An antibody Fv against an Actinomycetota S26 family signal peptidase

The starting design was an antibody Fv set against a loop-rich surface of an S26 family signal peptidase from Actinomycetota, which it met with all three VH CDRs and CDR-L1. All structures and binding effects here were computed, and none was tested experimentally.

Starting design: VH: QVQLVQSGAEVKKPGASVKVSCKGSGYTDTNYITHWVRQAPGQRLEWIGEIISFNDDTKYNQKFKGRVTLTVDISASTAYMELSSLRSEDTAVYYCARVERPHPMYIWGQGTLVTVSS VL: DVVMTQSPLSLPVTPGEPASISCRSSQSLLDSDGISLLNWYLQKPGQSPQLLIYGVSNRASGVPDRFSGSGSGTDFTLKISRVEAEDVGVYYCMQGSFPPPTFGQGTKVEIK

Target sequence: MSRAVSSNEHPLTPRKGLGRVMVSGASMEPTLSEGDRLLVLWGRAPRPGHIVVVEWLGRPGILLVKRVIRREGAGWWIEGDGESYGNDSRSFGAISPDEILGTVLFRYQRGKRPRT

Structure prediction before any mutation:
């Protein structure tokens, strides 16, 4: 399961501007791999196909990296690119726009060879 | 400043229902999760259920299935818990609590004592 | 349901000394994402519960750094490096990994 690790993780103030996150886990394989470093634009509304950083209210304090598949009602349906895992809309349904924290612009550094 | 203020203490007879309100202030969000938790005298905390204001999705502890109904009025920033078919073992302090990211169950109401006596 | 078991249930302490509270779950709290949702709450006398630690080891906003959490799998610990008089009350662990969320029995911390 892919999640993001960021140097400004868990601030009380809203994130804005550009940020960097590192991928942990495999739910975005083969698109993103463990240790990949991503440039993120915080606060940007997504479009289908975008990769986003998410904090789902059912698991607060955890940042996920997922792909926006479609708009669904007032919210967004998100999925990991890899094999099926339990932390995307297939298990918890569409999420609200305020749960999408930012949009990934690009990977600026590939991660190291995985040890697992 | 965010706060949750609950309705006042209730005294009920077995078989009655009770509806506890939980009003929020200081929130700008319209998408939030309200949890309900109770504590009988001298006992551990017990989760009753949760409701998500975004889509009114509810989850209930199976212990209470069929007796509890959670609702939310977004325009009034108020969540409600209704517990029916009351028994003496339902005597407890009932709390509401809201998620405030990145924190789970972070803002708690002051509690509402519900006493069920014959 | 996941059963949470705390020890000790009563913990008399001397101000200035460290304290440690154990919490064990009946099954691993590590979910399919490698995440364990184990939280610690303090209920001071006459008050609502307050969050101390979330996600095993993260201090909630406003919580002093004398509080720390650790653990994995089924075994978790809350430590207070130097107990203060204001730390008295009942400490609860809580798991949120598997529905329904469940709490431990509580550990009553009091000044001896």
């Amino acid at each position: 399961m892919s999640r993001a690790v960021s140097s400004n993780e868990h601030p009380l103030t809203p994130r804005k501007g550009l940020g960097r996150v590192m991928v942990s886990g495999a739910s975005m394989e083969p698109t993103l791999s463990e240790g990949d470093r991503l440039l993120v634009l915080w606060g940007r509304a997504p479009r289908p196909g975008h990769i986003v950083v998410v904090e789902w209210l059912g698991r607060p304090g955890i940042l996920l990296v997922k792909r926006v598949i479609r708009r669904e009602g007032a919210g967004w349906w998100i999925e990991g690119d890899g094999e099926s895992y339990g932390n995307d809309s297939r298990s918890f349904g569409a999420i609200s726009p305020d749960e999408i924290l930012g949009t990934v612009l690009f990977r600026y550094q590939r991660g190291k060879r995985p040890r697992t | 400043q965010v706060q949750l203020v609950q309705s006042g203490a209730e005294v009920k007879k077995p078989g009655a229902s009770v509806k506890v309100s939980c009003k929020g202030s200081g929130y700008t969000d319209t998408n939030y999760i309200t949890h309900w938790v109770r504590q009988a005298p001298g006992q551990r905390l017990e989760w009753i259920g949760e409701i998500i204001s975004f889509n009114d999705d509810t989850k209930y502890n199976q212990k209470f299935k069929g007796r509890v109904t959670l609702t939310v009025d977004i325009s009034a920033s108020t969540a409600y818990m209704e517990l029916s078919s009351l028994r003496s073992e339902d005597t407890a302090v009932y709390y509401c609590a809201r998620v405030e990211r990145p924190h789970p169950m972070y803002i708690w109401g002051q509690g509402t004592l519900v006493t069920v006596s014959s | 349901d996941v059963v949470m078991t705390q020890s000790p249930l009563s913990l008399p302490v001397t101000p200035g000394e460290p304290a440690s509270i154990s919490c064990r779950s009946s099954q691993s709290l590590l979910d399919s994402d490698g995440i364990s949702l184990l939280n610690w709450y303090l209920q001071k006398p006459g008050q609502s519960p307050q969050l101390l630690i979330y996600g095993v080891s993260n201090r909630a906003s406003g919580v002093p750094d004398r509080f720390s959490g650790s653990g994995s799998g089924t075994d978790f610990t809350l430590k207070i490096s130097r107990v203060e008089a204001e730390d008295v009350g009942v400490y609860y662990c809580m798991q949120g990994s598997f529905p329904p969320p469940t709490f431990g029995q509580g550990t009553k911390v009091e000044i001896k």

With each chain numbered sequentially, VH Ile33 and CDR-H3 covered the target loop from Glu55 to Gly61, and VH Arg101 also formed a salt bridge with target Asp98. VH Phe54 lay against target Ala74, Ile95 and Ser96. In CDR-L1, VL Asp31 and Leu37 met target Arg59, while VL Asp33 touched target Met1 and hydrogen-bonded to target Asn87.

The first candidate combined VH Y32F with VL L37D, and in silico its affinity improved over the start. VH residue 32 only grazed target Leu57, with or without its hydroxyl, and VL Asp37 kept little of the leucine's packing against target Arg59. Elsewhere, VH Asn55 gained hydrogen bonds to the backbone of target Phe92 and Ala94, while VH Asn31 lost those to target Ser96 and Asp98. Neither substituted site explained the gain, but this became the parent sequence.

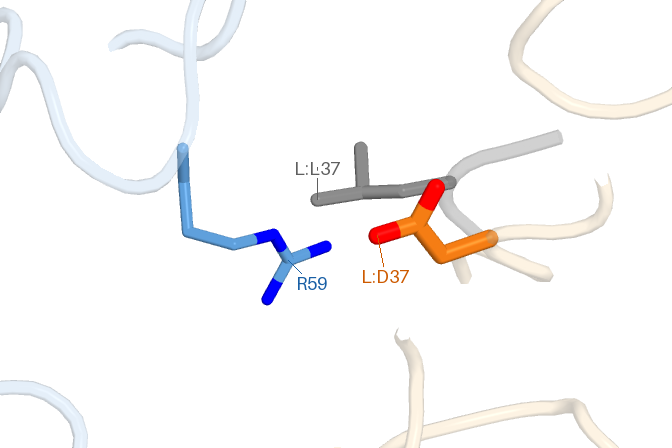
VL L37D beside target Arg59, with the old side chain gray, the new one orange and the target blue. Each close-up shows one of several predicted models, with close polar atoms joined by dashes; the discussion ignores those that don't recur across predictions.

For VH F54H and R101Y with VL D31E, the predicted verdict was much worse binding. No reliable placement emerged, so only the old contacts offered clues. VH Phe54 had nestled against target Ala74, Gly75 and Ala94 through Pro97, VH Arg101 had paired with target Glu99, and VL Asp31 with target Arg59. Disturbing a broad packing contact and both salt bridges at once was probably too much.

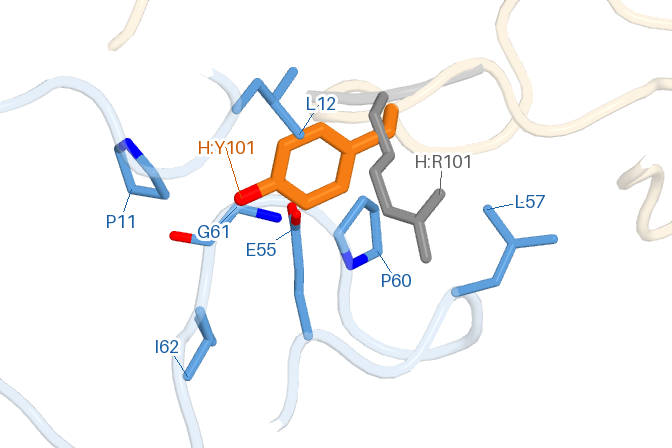
VH R101Y, laid onto the parent's pose, near target Glu55, Leu57 and Pro60.

The candidate with VH D57N and VL S32V performed better against the target than the parent sequence in the calculations. VH residue 57 rested on target Phe92 either way, and a neutral amide may be easier to hold against an aromatic ring than a carboxylate. VL residue 32 merely traded a glancing contact with target Met1 for one with Gly86. Both substitutions were kept.

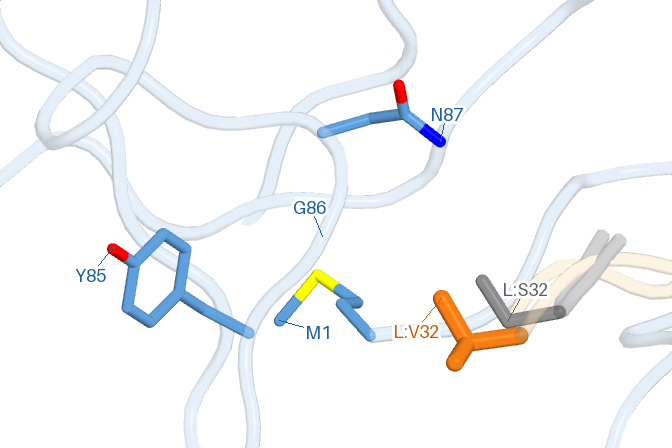
VL S32V near target Met1, Tyr85, Gly86 and Asn87.

Bearing the reversion VL D37L, the binder was predicted to bind more strongly. In the parent sequence, VL Asp37 had by then formed a salt bridge with target Arg59. Leucine packed against that arginine instead, and VL Asp33 took over the charge pairing, an arrangement that plausibly satisfied both the aliphatic stem and the charged tip. Leucine was carried forward.

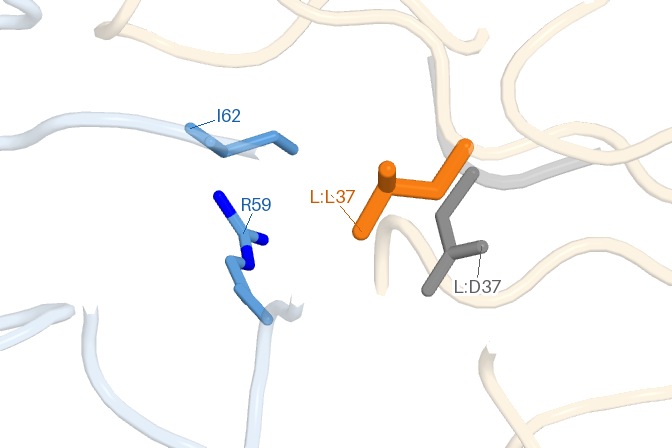
VL D37L beside target Arg59 and Ile62.

As modelled, VH N57D probably impaired recognition of the target. Aspartate still lay against target Phe92, while the hydrogen bond from VH Lys59 moved from the side chain of target Ser91 to its backbone. This lone reversal supported a preference for the neutral residue beside the ring, and asparagine stayed.

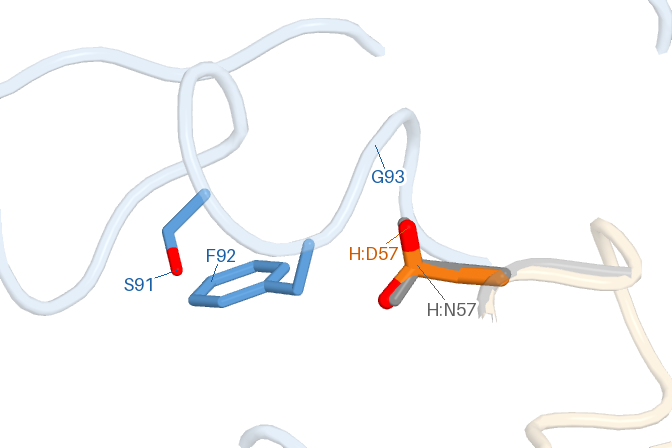
VH N57D beside target Ser91, Phe92 and Gly93.

After VH K59A and P104N, the computed interface was about as stable as before. VH Ala59 gave up the hydrogen bond to target Ser91, whereas VH Asn104 kept the contact with target Pro60 and added a hydrogen bond to target Glu55. VL Asp33 also lost its salt bridge to target Arg59. Gains and losses may have cancelled, and the parent sequence stood.

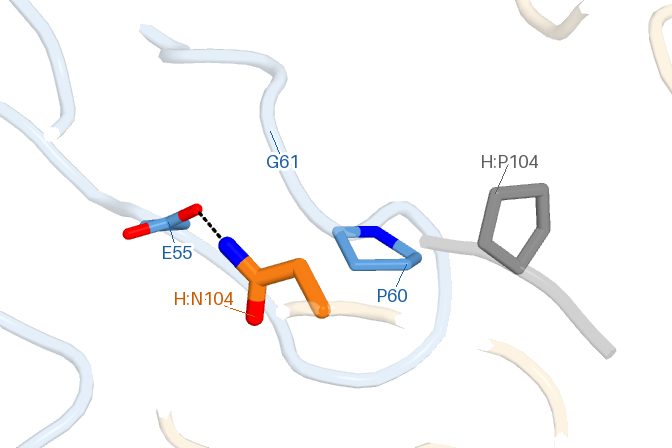
VH P104N near target Glu55, Pro60 and Gly61, with the parent laid onto the new pose.

With VH N31F, affinity in silico declined relative to the parent sequence. The asparagine had hydrogen-bonded to target Glu99, while phenylalanine lay against target Leu57, Ser96 and Glu99. The extra packing apparently did not pay for replacing a carboxylate's polar partner with a nonpolar ring, and the substitution was dropped.

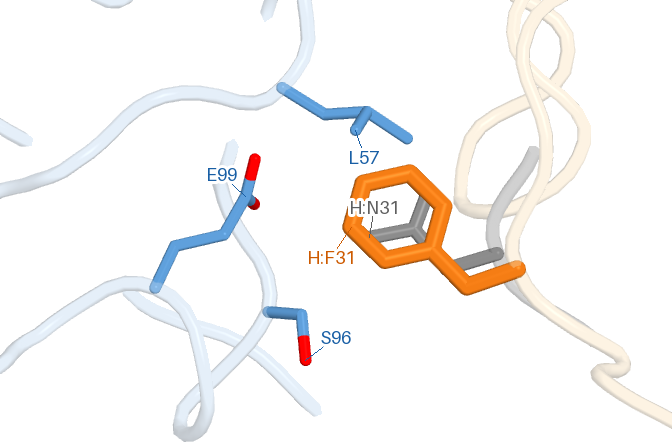
VH N31F among target Leu57, Ser96 and Glu99.

For VH H103V with VL V32F and P101L, the computed verdict was improved binding. VH His103 had only brushed target Pro60, but valine settled against both Pro60 and Glu55. Where VL Val32 had made faint contacts, phenylalanine packed against target Met1, Glu83 and Tyr85, and its main chain hydrogen-bonded to that of target Met1, Ala26 and Ser27. VL residue 101 had no lasting contact in either form. Closer packing plausibly outweighed the loss of a salt bridge between VH Arg101 and target Glu55, though no substitution could be credited alone. All three entered the parent sequence.

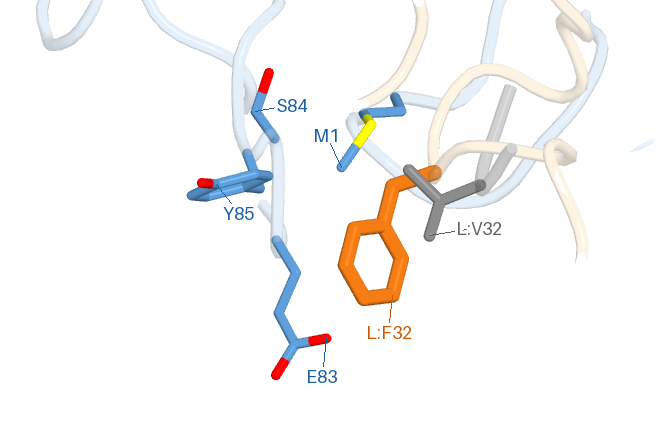
VL V32F with target Met1, Glu83, Ser84 and Tyr85.

The candidate carrying VH I52N with VL D33L and F98R was predicted to perform far worse than the parent sequence. VL Asp33 had become a polar hub, with a salt bridge to target Lys66 and hydrogen bonds to target Ser27, Asn87 and the backbone of Ser2. Leucine could supply none of these and kept only the packing against target Met1. VH Asn52 also gave up the isoleucine's contact with target Phe92, and VL Arg98 found no steady partner where phenylalanine had skimmed target Tyr85.

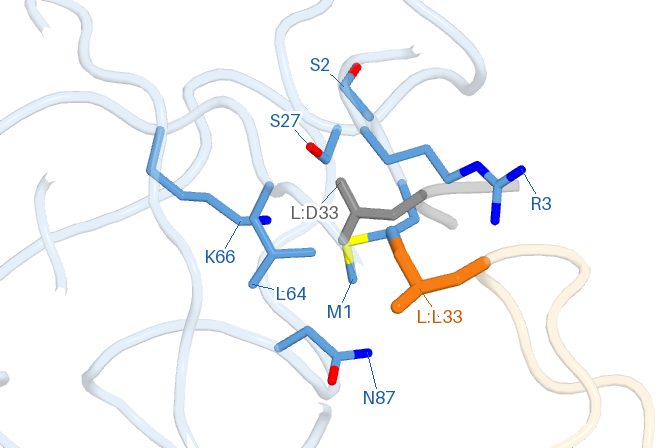
VL D33L among target residues including Met1, Ser27, Lys66 and Asn87.

Bearing VH I33L with VL D31E and D33G, the binder was expected to bind far less strongly. The pose shifted, with VH residue 33 moving from target Trp56 and Leu57 to Gly58. VL Glu31 lost the aspartate's hydrogen bond to target Asn87, and VL Gly33 only grazed target Val5. Stripping CDR-L1 of these polar anchors may have let the Fv slide.

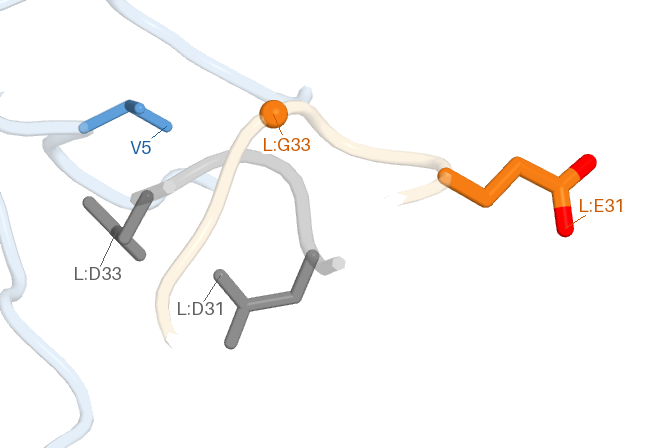
VL D33G and D31E with target Val5, the parent laid onto the new pose.

According to the prediction, VH P104W with VL D33Y probably impaired recognition severely. The tryptophan extended its packing beyond target Pro60 to Leu12, Glu55 and Leu57. The tyrosine also packed broadly and hydrogen-bonded to the backbone of target Asn87, but lacked the aspartate's bonds to target Ser2, Ser27 and Lys66. Added bulk seemed a poor exchange for that network.

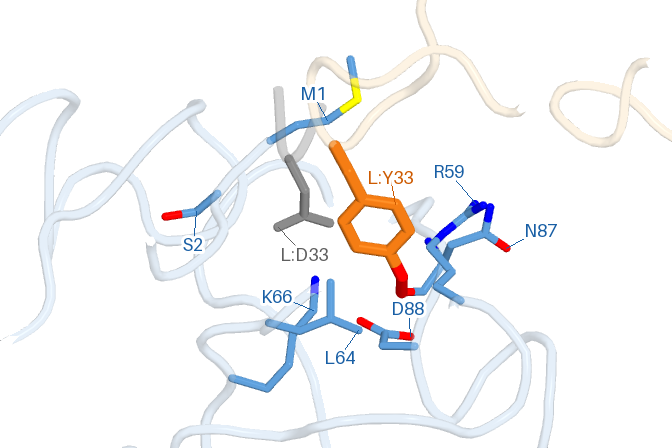
VL D33Y among target residues including Met1, Arg59, Leu64, Lys66 and Asn87.

After VH N55V and Y106A, the modelled interface looked far less stable. Valine still touched target Ala94, but had no amide to hydrogen-bond to the backbone there and at Phe92. Alanine lost the tyrosine's contact with target Pro60, and the pose shifted. Either loss could have been responsible.

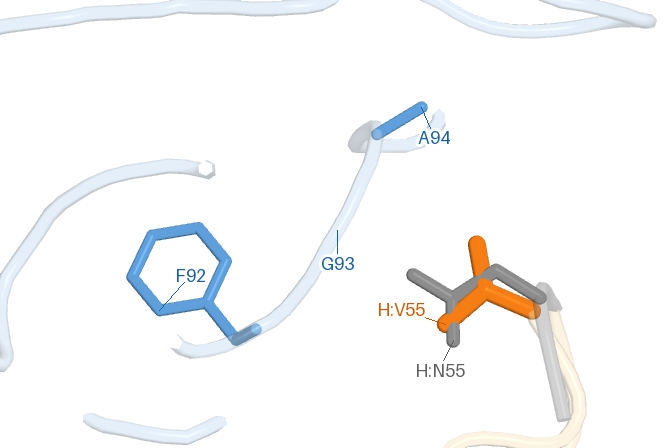
VH N55V beside target Phe92, Gly93 and Ala94.

With VH V99I and E100Q, affinity in silico was on par with the parent sequence. VH residue 99 still leaned on target Leu57 and VH residue 100 still hardly reached it, consistent with room for an extra methyl group and little role for the charge. Neither substitution was kept.

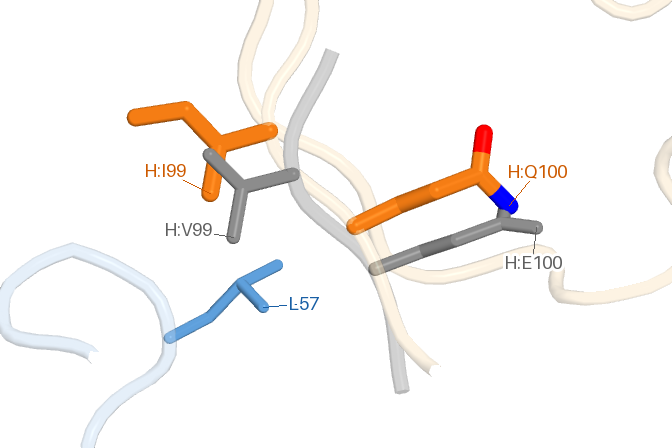
VH V99I and E100Q beside target Leu57.

For VH P102I with VL D33L, the predicted verdict was much weaker binding. No dependable pose was found, so the new contacts were unknown. The pair removed both a loop-stiffening proline that had rested on target Leu12 and the carboxylate paired with target Lys66, and either may have mattered.

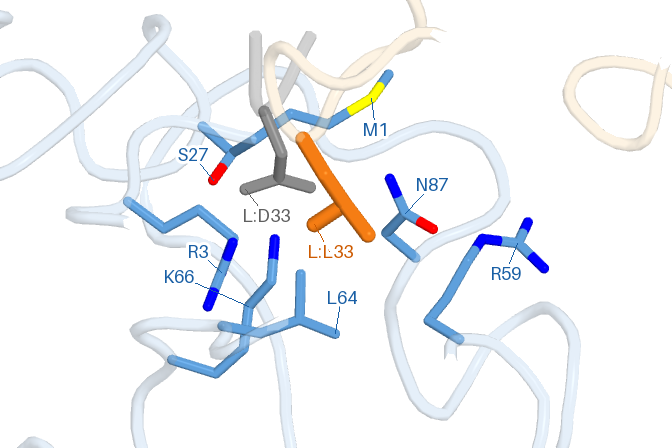
VL D33L, laid onto the parent's pose, near target Met1, Ser27, Lys66 and Asn87.

The best design was therefore the eighth candidate, predicted to bind far better than the start and with a confidently modelled interface. It carried VH Y32F, D57N and H103V and VL S32F and P101L, with VL Leu37 restored.

Final design: VH: QVQLVQSGAEVKKPGASVKVSCKGSGYTDTNFITHWVRQAPGQRLEWIGEIISFNDNTKYNQKFKGRVTLTVDISASTAYMELSSLRSEDTAVYYCARVERPVPMYIWGQGTLVTVSS VL: DVVMTQSPLSLPVTPGEPASISCRSSQSLLDFDGISLLNWYLQKPGQSPQLLIYGVSNRASGVPDRFSGSGSGTDFTLKISRVEAEDVGVYYCMQGSFPPLTFGQGTKVEIK

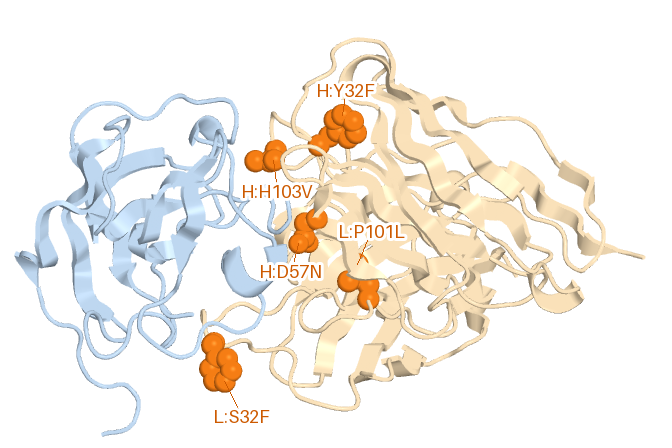
The whole final complex, with the target pale blue, the binder pale orange and side chains that differ from the start as orange spheres.

In CDR-L1, the predictions favored aspartate at VL 33, facing target Lys66, Ser27 and Asn87. Every candidate that replaced it fared far worse, although each carried other substitutions too. Around it they favored VL Leu37 against target Arg59 and, on evidence from combined changes, a short acid at VL 31 and phenylalanine at VL 32.

In VH, they favored asparagine over aspartate at 57, beside target Phe92, and over phenylalanine at 31, beside target Glu99. With less certainty, they favored nonpolar packing from VH Ile33, Ile52, Phe54, Pro102, Val103 and Tyr106, and an amide at VH 55 to hold the target backbone. VH 59, 99, 100 and 104 tolerated some paired changes. What the predictions argued against was placing an acid against target Phe92, or trading well-placed hydrogen bonds and the VL Asp33 salt bridge for hydrophobic bulk.